A nanobody against an ArnR1-like winged helix-turn-helix protein

The target is a bacterial ArnR1-like winged helix-turn-helix protein, or one domain of it: MNIGLDGKAVSGATGKQKASVGQRRSNIEIIADMLRVGENGAGKTEIMYTANMSYHQIQKYLEYLVNQGFINKINIDNTMIAYQVTEPGFKLLKAIDTLLEMLESAEDAKR

The starting binder is a nanobody: QVQLQESGGGLVQPGGSLRLSCIASGRTFGIAAIGWFRQVPGKERTFVSGIIWLSGRTYYVNSVKGRFTISRDRAKNTVYLQMNSLKPEDTAVYYCAAIGANSGYPYWGQGTQVTVSS

Modelled complex:
Amino acid sequence: MNIGLDGKAVSGATGKQKASVGQRRSNIEIIADMLRVGENGAGKTEIMYTANMSYHQIQKYLEYLVNQGFINKINIDNTMIAYQVTEPGFKLLKAIDTLLEMLESAEDAKR
Amino acid sequence: QVQLQESGGGLVQPGGSLRLSCIASGRTFGIAAIGWFRQVPGKERTFVSGIIWLSGRTYYVNSVKGRFTISRDRAKNTVYLQMNSLKPEDTAVYYCAAIGANSGYPYWGQGTQVTVSS
Repeated sequence: MNIGLDGKAVSGATGKQKASVGQRRSNIEIIADMLRVGENGAGKTEIMYTANMSYHQIQKYLEYLVNQGFINKINIDNTMIAYQVTEPGFKLLKAIDTLLEMLESAEDAKR
Repeated sequence: QVQLQESGGGLVQPGGSLRLSCIASGRTFGIAAIGWFRQVPGKERTFVSGIIWLSGRTYYVNSVKGRFTISRDRAKNTVYLQMNSLKPEDTAVYYCAAIGANSGYPYWGQGTQVTVSS
């Protein structure tokens, strides 16, 4: 899966703020947003809406994250499916957050 | 390869309370959620409440919201269902189910009878 090739630079320096202001997020930022929503368990629509994803994006990225073991798909009831971030998924999120914070700090120091 | 044991059922008057327990044993690290289901003779098993093992996020069928509370103790591999304000309509055999990730049907316990009768 070439998730990292669809986006702009992973280093969208203040991640949280710049990603929310009408600009395209990098694939890594999209993955982080999905993992944040899924930390406490979430439905597919909840992830799509909260992480501001298109239908194509949610299909592609969610399948990838489930297959890689970063998110568990849990059939709670016949009509209820929850997606829960796994321990590897939580570690991935923290690694992404650390990276983005490091890049932000480097930019701030150059101001 | 997961075994579940329910307990805590019994006879109680309307308005009363019971606390069900479900102890999981065997290969429990694969459990992604635990659910409670109930069955009245001649009818299909229906969902009551569920809890995501890792996060603790809870789910309830509308008819029990505000009356039932699901919780878990990860150290003891145990899930509890606190049932308050019980009604005759809650009479059923209650089963817990261990739900795995990314795959099919859950593992079931043997059930515990709950009877709400004046």

The site centers on target strands that carry N72 to D77, M80, A82 and Q84. Around them lie a loop from N40 to G43 and helices bearing E46, E87 and F90. The binder meets this surface with its three CDR loops and framework residue F47. Residues are numbered sequentially along each chain, without an antibody numbering scheme. Nothing here is measured; all structures and effects on binding are computed.

The first trial combines S55N and Y59P in CDR2 with G100P in CDR3. Binder S55 touches target N40 and hydrogen-bonds to Q84, Y59 lies against target I76 and M80, and G100 has no lasting contact. With these mutations, the binder is predicted to bind far more loosely. No reliable pose emerges, perhaps because the prolines restrict the backbone and one replaces an interface ring. The starting design stands.

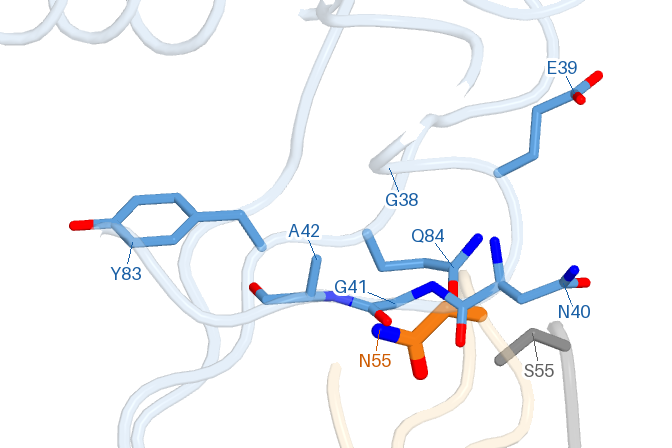
S55N overlaid on the earlier pose near target N40 and Q84, with the old side chain gray, the new one orange and target residues blue. Only one of the repeated predictions is pictured each time, with dashes for its possible hydrogen bonds; some don't hold up in repeat predictions, and the text doesn't count them.

The second trial pairs Y59F with N102F. Binder Y59 covers target I76 and M80, while N102 in CDR3 hydrogen-bonds to the backbone of target K73. What follows for predicted binding is severe impairment. The binder finds no convincing placement. Replacing a polar amide with a bulky ring seems more disruptive than removing a hydroxyl, though the two are not tested separately.

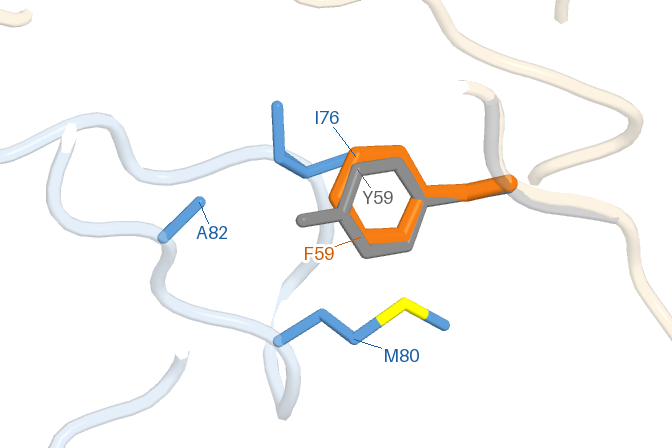
Y59F overlaid on the earlier pose beside target I76, M80 and A82.

The third trial makes A101E and N102Y in CDR3, where the original residues touch target N72 and K73, respectively. The mutant's computed binding is greatly diminished. Its pose is uncertain, and two larger side chains may fit poorly where the loop runs close to the target backbone.

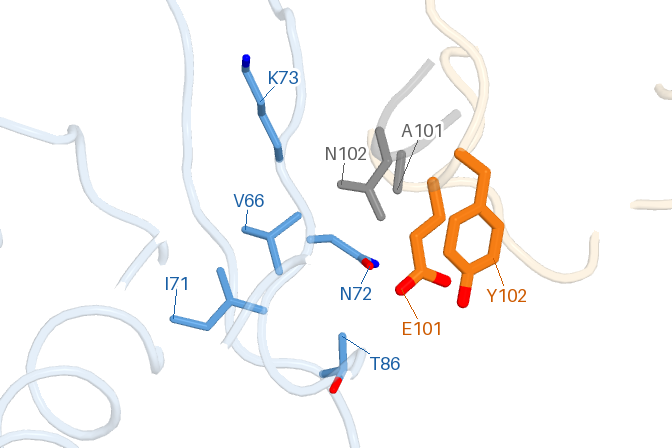
N102Y and A101E overlaid on the earlier pose near target N72 and K73.

The fourth trial introduces L54S, A101D and G104D. Binder L54 in CDR2 rests on target Q84, A101 rests on target N72, and G104 has no regular partner. The mutations leave the predicted hold much looser than that of the best design so far. With no dependable pose, the cause is open, but lost leucine packing and the added negative charges are both candidates.

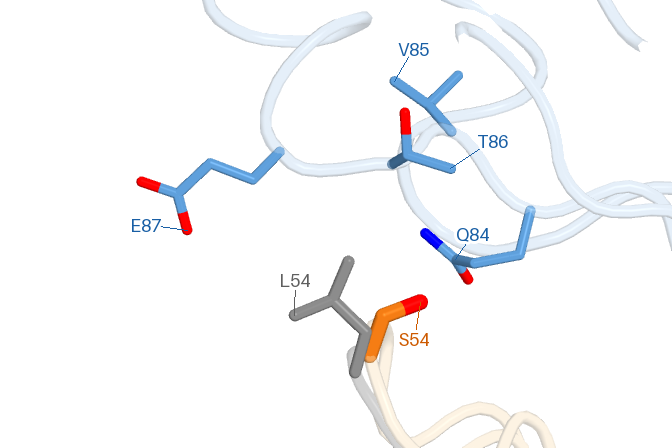
L54S overlaid on the earlier pose beside target Q84 to E87.

The fifth trial joins A32F in CDR1 to S103G in CDR3. Binder A32 touches target I74, and S103 makes no consistent contact. This variant is expected to bind far more loosely. It has no clear pose; the ring may be too large for the space beside target I74, or glycine may make CDR3 too flexible.

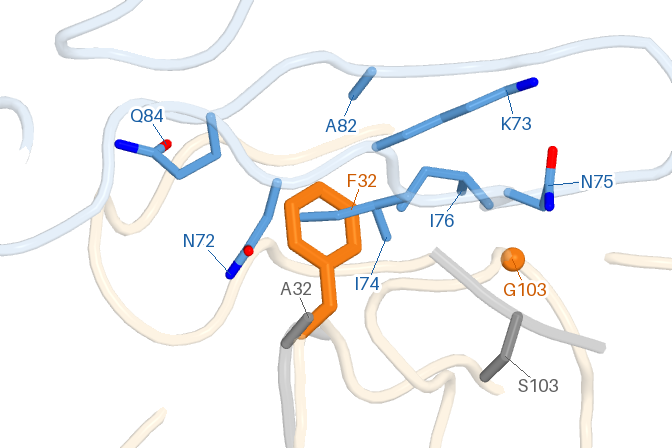
A32F and S103G overlaid on the earlier pose near target N72 to I76.

The sixth trial makes A33R and R57Q. Binder A33 in CDR1 only grazes target I74 and I76, whereas R57 in CDR2 hydrogen-bonds to the backbone of target G41 and forms a salt bridge with E46. The modelled result is a large impairment of binding. No pose is trustworthy. Glutamine cannot keep the salt bridge, and the new arginine puts a charge beside nonpolar side chains, so either could be responsible.

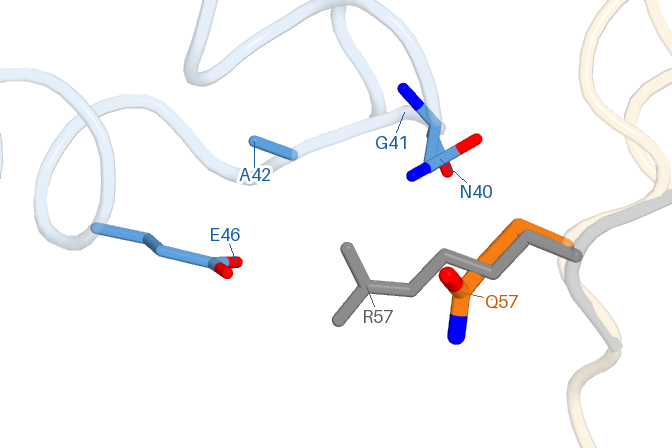
R57Q overlaid on the earlier pose near target G41 and E46.

The seventh trial combines A32L, S55G and S103N. Binder A32 touches target I74, S55 meets target N40 and Q84, and S103 has no settled contact. In this mutant, predicted binding is enhanced. L32 reaches target N72 as well as I74, G55 hydrogen-bonds to target Q84 through its backbone, and N103 still lacks a stable partner. Binder I52 and Y59 gain contact with target A82, and I99 with target I74. Leucine may fill spare room while glycine lets CDR2 sit closer, although neither effect is isolated. All three mutations are carried forward in the best design so far.

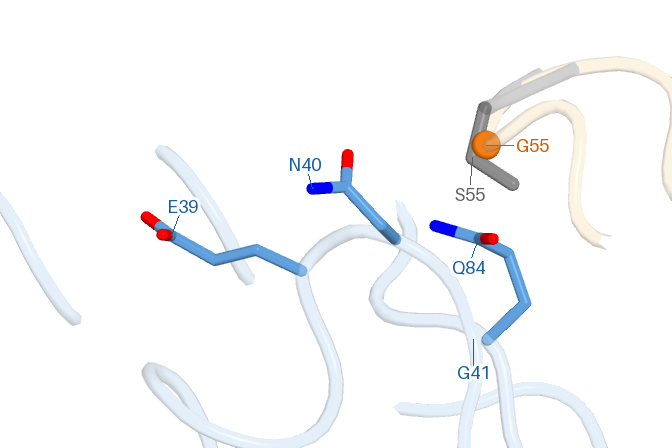
S55G beside target N40, G41 and Q84.

The eighth trial makes G55R and N102L. Binder G55 supplies the backbone bond to target Q84, and N102 no longer has a steady contact in this design. The pair leaves the computed hold far looser. R55 lies against target N40 and Q84 without that bond, and L102 finds no partner. A long side chain at 55 may interfere with the close approach of the backbone.

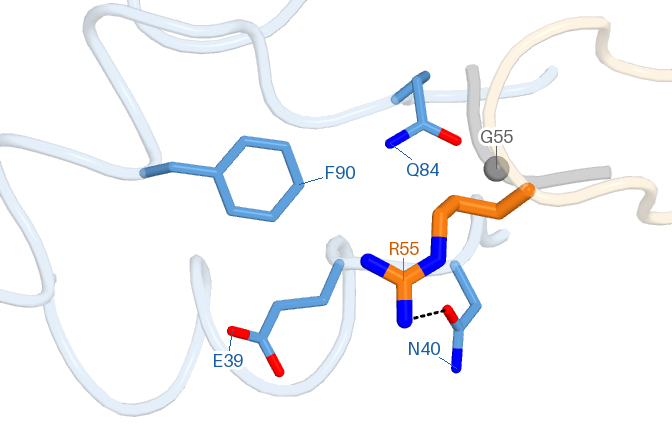
G55R beside target N40 and Q84.

The ninth trial pairs L32M with Y59K. Binder L32 touches target N72 and I74, and Y59 spans target I76, M80 and A82. With both in place, the binder is predicted to bind more loosely. M32 keeps the same partners, but K59 leaves target I76 and A82, retaining M80 and hydrogen-bonding to the backbone of T79. Nearby packing rearranges, with gains and losses. Lysine probably covers this nonpolar patch less well than a ring does.

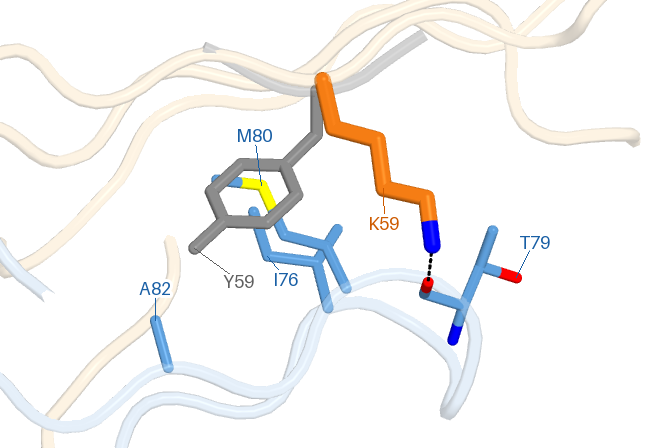
Y59K among target I76, T79, M80 and A82.

The tenth trial brings together Y59F and I99M. Binder Y59 lies on target I76, M80 and A82, and I99 in CDR3 on target I74. The predicted consequence is enhanced binding. F59 keeps the tyrosine's partners, and M99 bridges target I74 and I76. Binder N103 also reaches target I74, although L32 and I52 give up some packing. A ring without a hydroxyl and a flexible methionine plausibly suit this hydrophobic surface. Both mutations join the best design so far, which suggests that N102F was the main liability in the second trial.

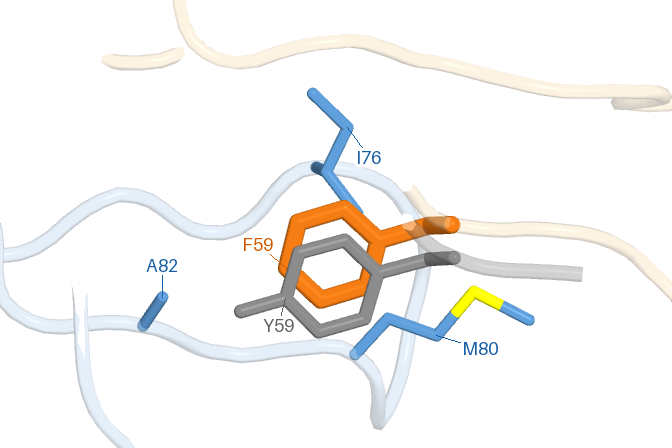
Y59F beside target I76, M80 and A82.

The eleventh trial makes L32T and G50M. Binder L32 now only brushes target N72 and I74, and G50 in CDR2 scarcely reaches target I76. The mutant's modelled binding is diminished. Yet T32 packs against target N72 and I74, and M50 against I76, so the contacts do not explain the loss.

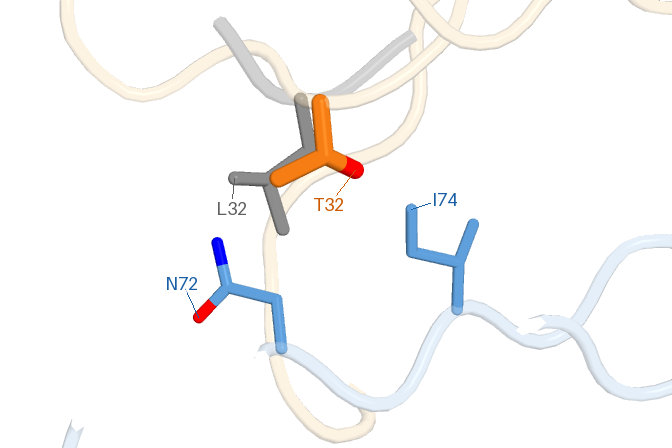
L32T beside target N72 and I74.

The twelfth trial alters CDR2 with L54I, G55I and R57E. Binder L54 now lies across target Q84, T86 and F90, G55 bonds to target Q84, and R57 holds target G41, A42 and E46. The mutations leave the expected hold much looser. No credible pose remains. Glutamate probably repels target E46, and adjacent isoleucines may strain the loop.

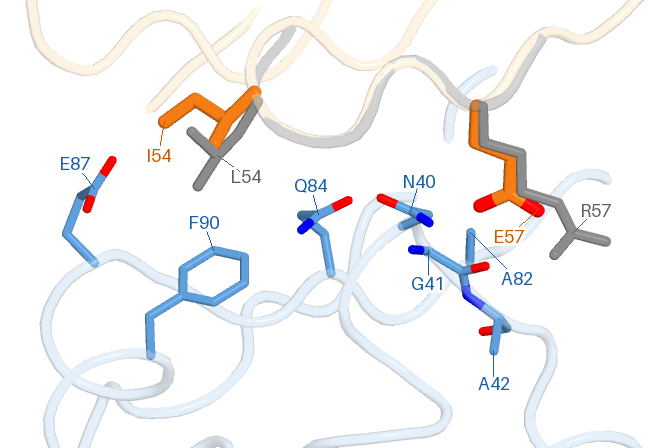
R57E and L54I overlaid on the earlier pose near target G41, Q84 and F90.

The thirteenth trial restores two starting residues, through G55S and F59Y, and adds G100E. Binder G55 bonds to target Q84, F59 covers target I76, M80 and A82, and G100 has no persistent contact. This variant is predicted to bind far more loosely. S55 and Y59 recover their earlier partners, and E100 gains none. Binder L54 loses target F90, M99 loses target I76, and N103 loses a hydrogen bond to target K73. Glutamate may distort CDR3, but the reversions could share the cost.

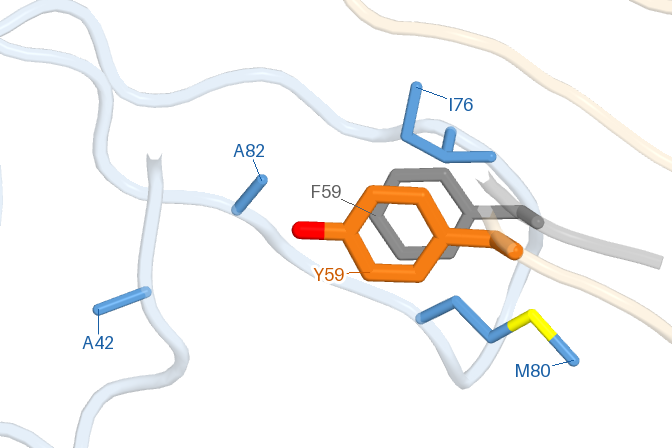
F59Y beside target I76, M80 and A82.

The fourteenth trial pairs L54V with N103E. Binder L54 touches target Q84, T86 and F90, while N103 packs on target I74 and hydrogen-bonds to the backbone of K73 and N75. What follows for computed binding is marked impairment. The pose shifts, V54 hardly reaches target Q84, and E103 has no stable contact. Binder Y105 also loses its hydrogen bond to the backbone of target I76. Valine may be too short, and glutamate lacks asparagine's side-chain hydrogen-bond donor.

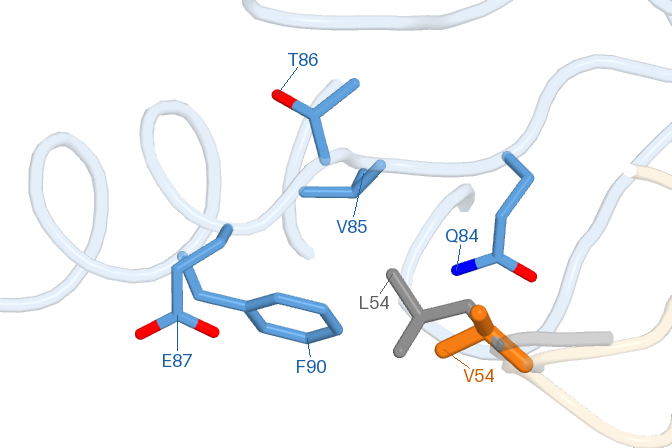
L54V beside target Q84, T86 and F90.

The fifteenth trial combines I52A, L54P and N103S. Binder I52 rests on target I74 and Q84, L54 extends to target F90, and N103 bonds to the target backbone. Predicted binding of the mutant is sharply diminished. Its placement is unresolved, plausibly because packing is stripped from CDR2 while the polar side chain at 103 is shortened.

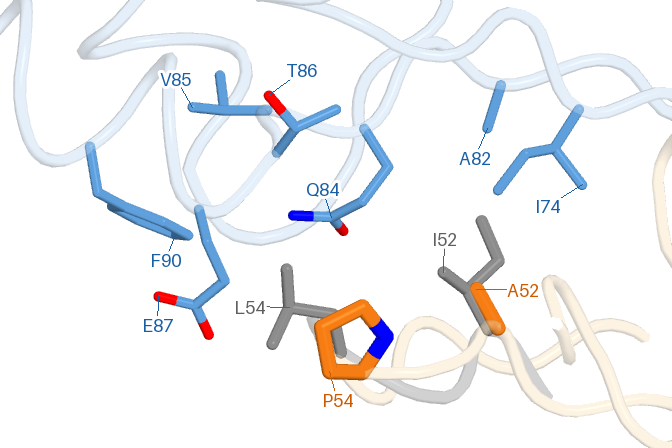
L54P and I52A overlaid on the earlier pose near target I74, Q84 and F90.

The sixteenth trial makes L54F and N103D, again replacing the binder's partner for target Q84, T86 and F90 and its link to target K73 and N75. The pair leaves the modelled hold far looser than that of the best design so far. No pose is well supported. The ring may not fit the space that leucine occupies, and aspartate keeps asparagine's shape without its amide donor.

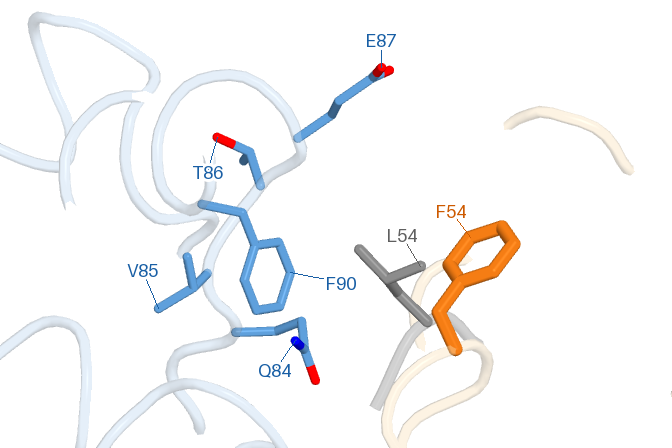
L54F overlaid on the earlier pose near target Q84, T86 and F90.

The best design overall comes from the tenth trial and carries A32L, S55G, Y59F, I99M and S103N. It is predicted to bind far better than the starting design, with moderate confidence in the interface.

Its sequence is: QVQLQESGGGLVQPGGSLRLSCIASGRTFGILAIGWFRQVPGKERTFVSGIIWLGGRTFYVNSVKGRFTISRDRAKNTVYLQMNSLKPEDTAVYYCAAMGANNGYPYWGQGTQVTVSS

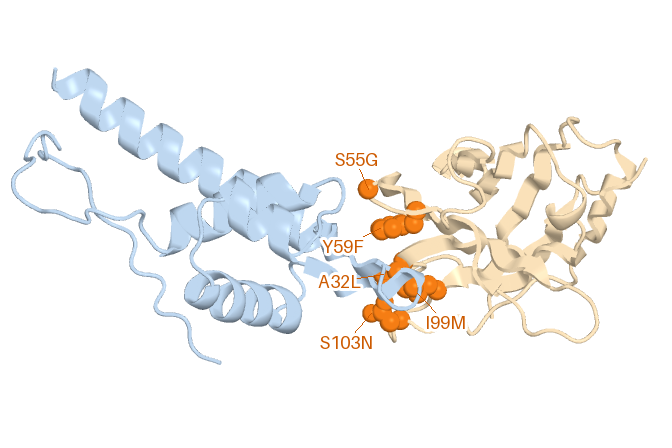
The whole final complex, with the target pale blue, the binder pale orange and the side chains that differ from the start shown as orange spheres.

The predictions favor a binder that covers target I74, I76, M80 and A82 with nonpolar side chains, here F47, I52, F59 and M99, with leucine nearby at 32. In CDR2 they favor leucine at 54 against target Q84, T86 and F90, glycine at 55 for a backbone bond to target Q84, and arginine at 57 for target G41 and E46. In CDR3 they favor N103 and Y105 hydrogen-bonding to the target backbone at K73, N75 and I76.

Variants fare worse in the predictions when they replace binder L54 or R57, put bulk at 55 or 102, place lysine at 59, introduce proline, or add acidic residues to CDR3. Because every trial changes several positions, these preferences are inferred from combinations and are not established for any single mutation.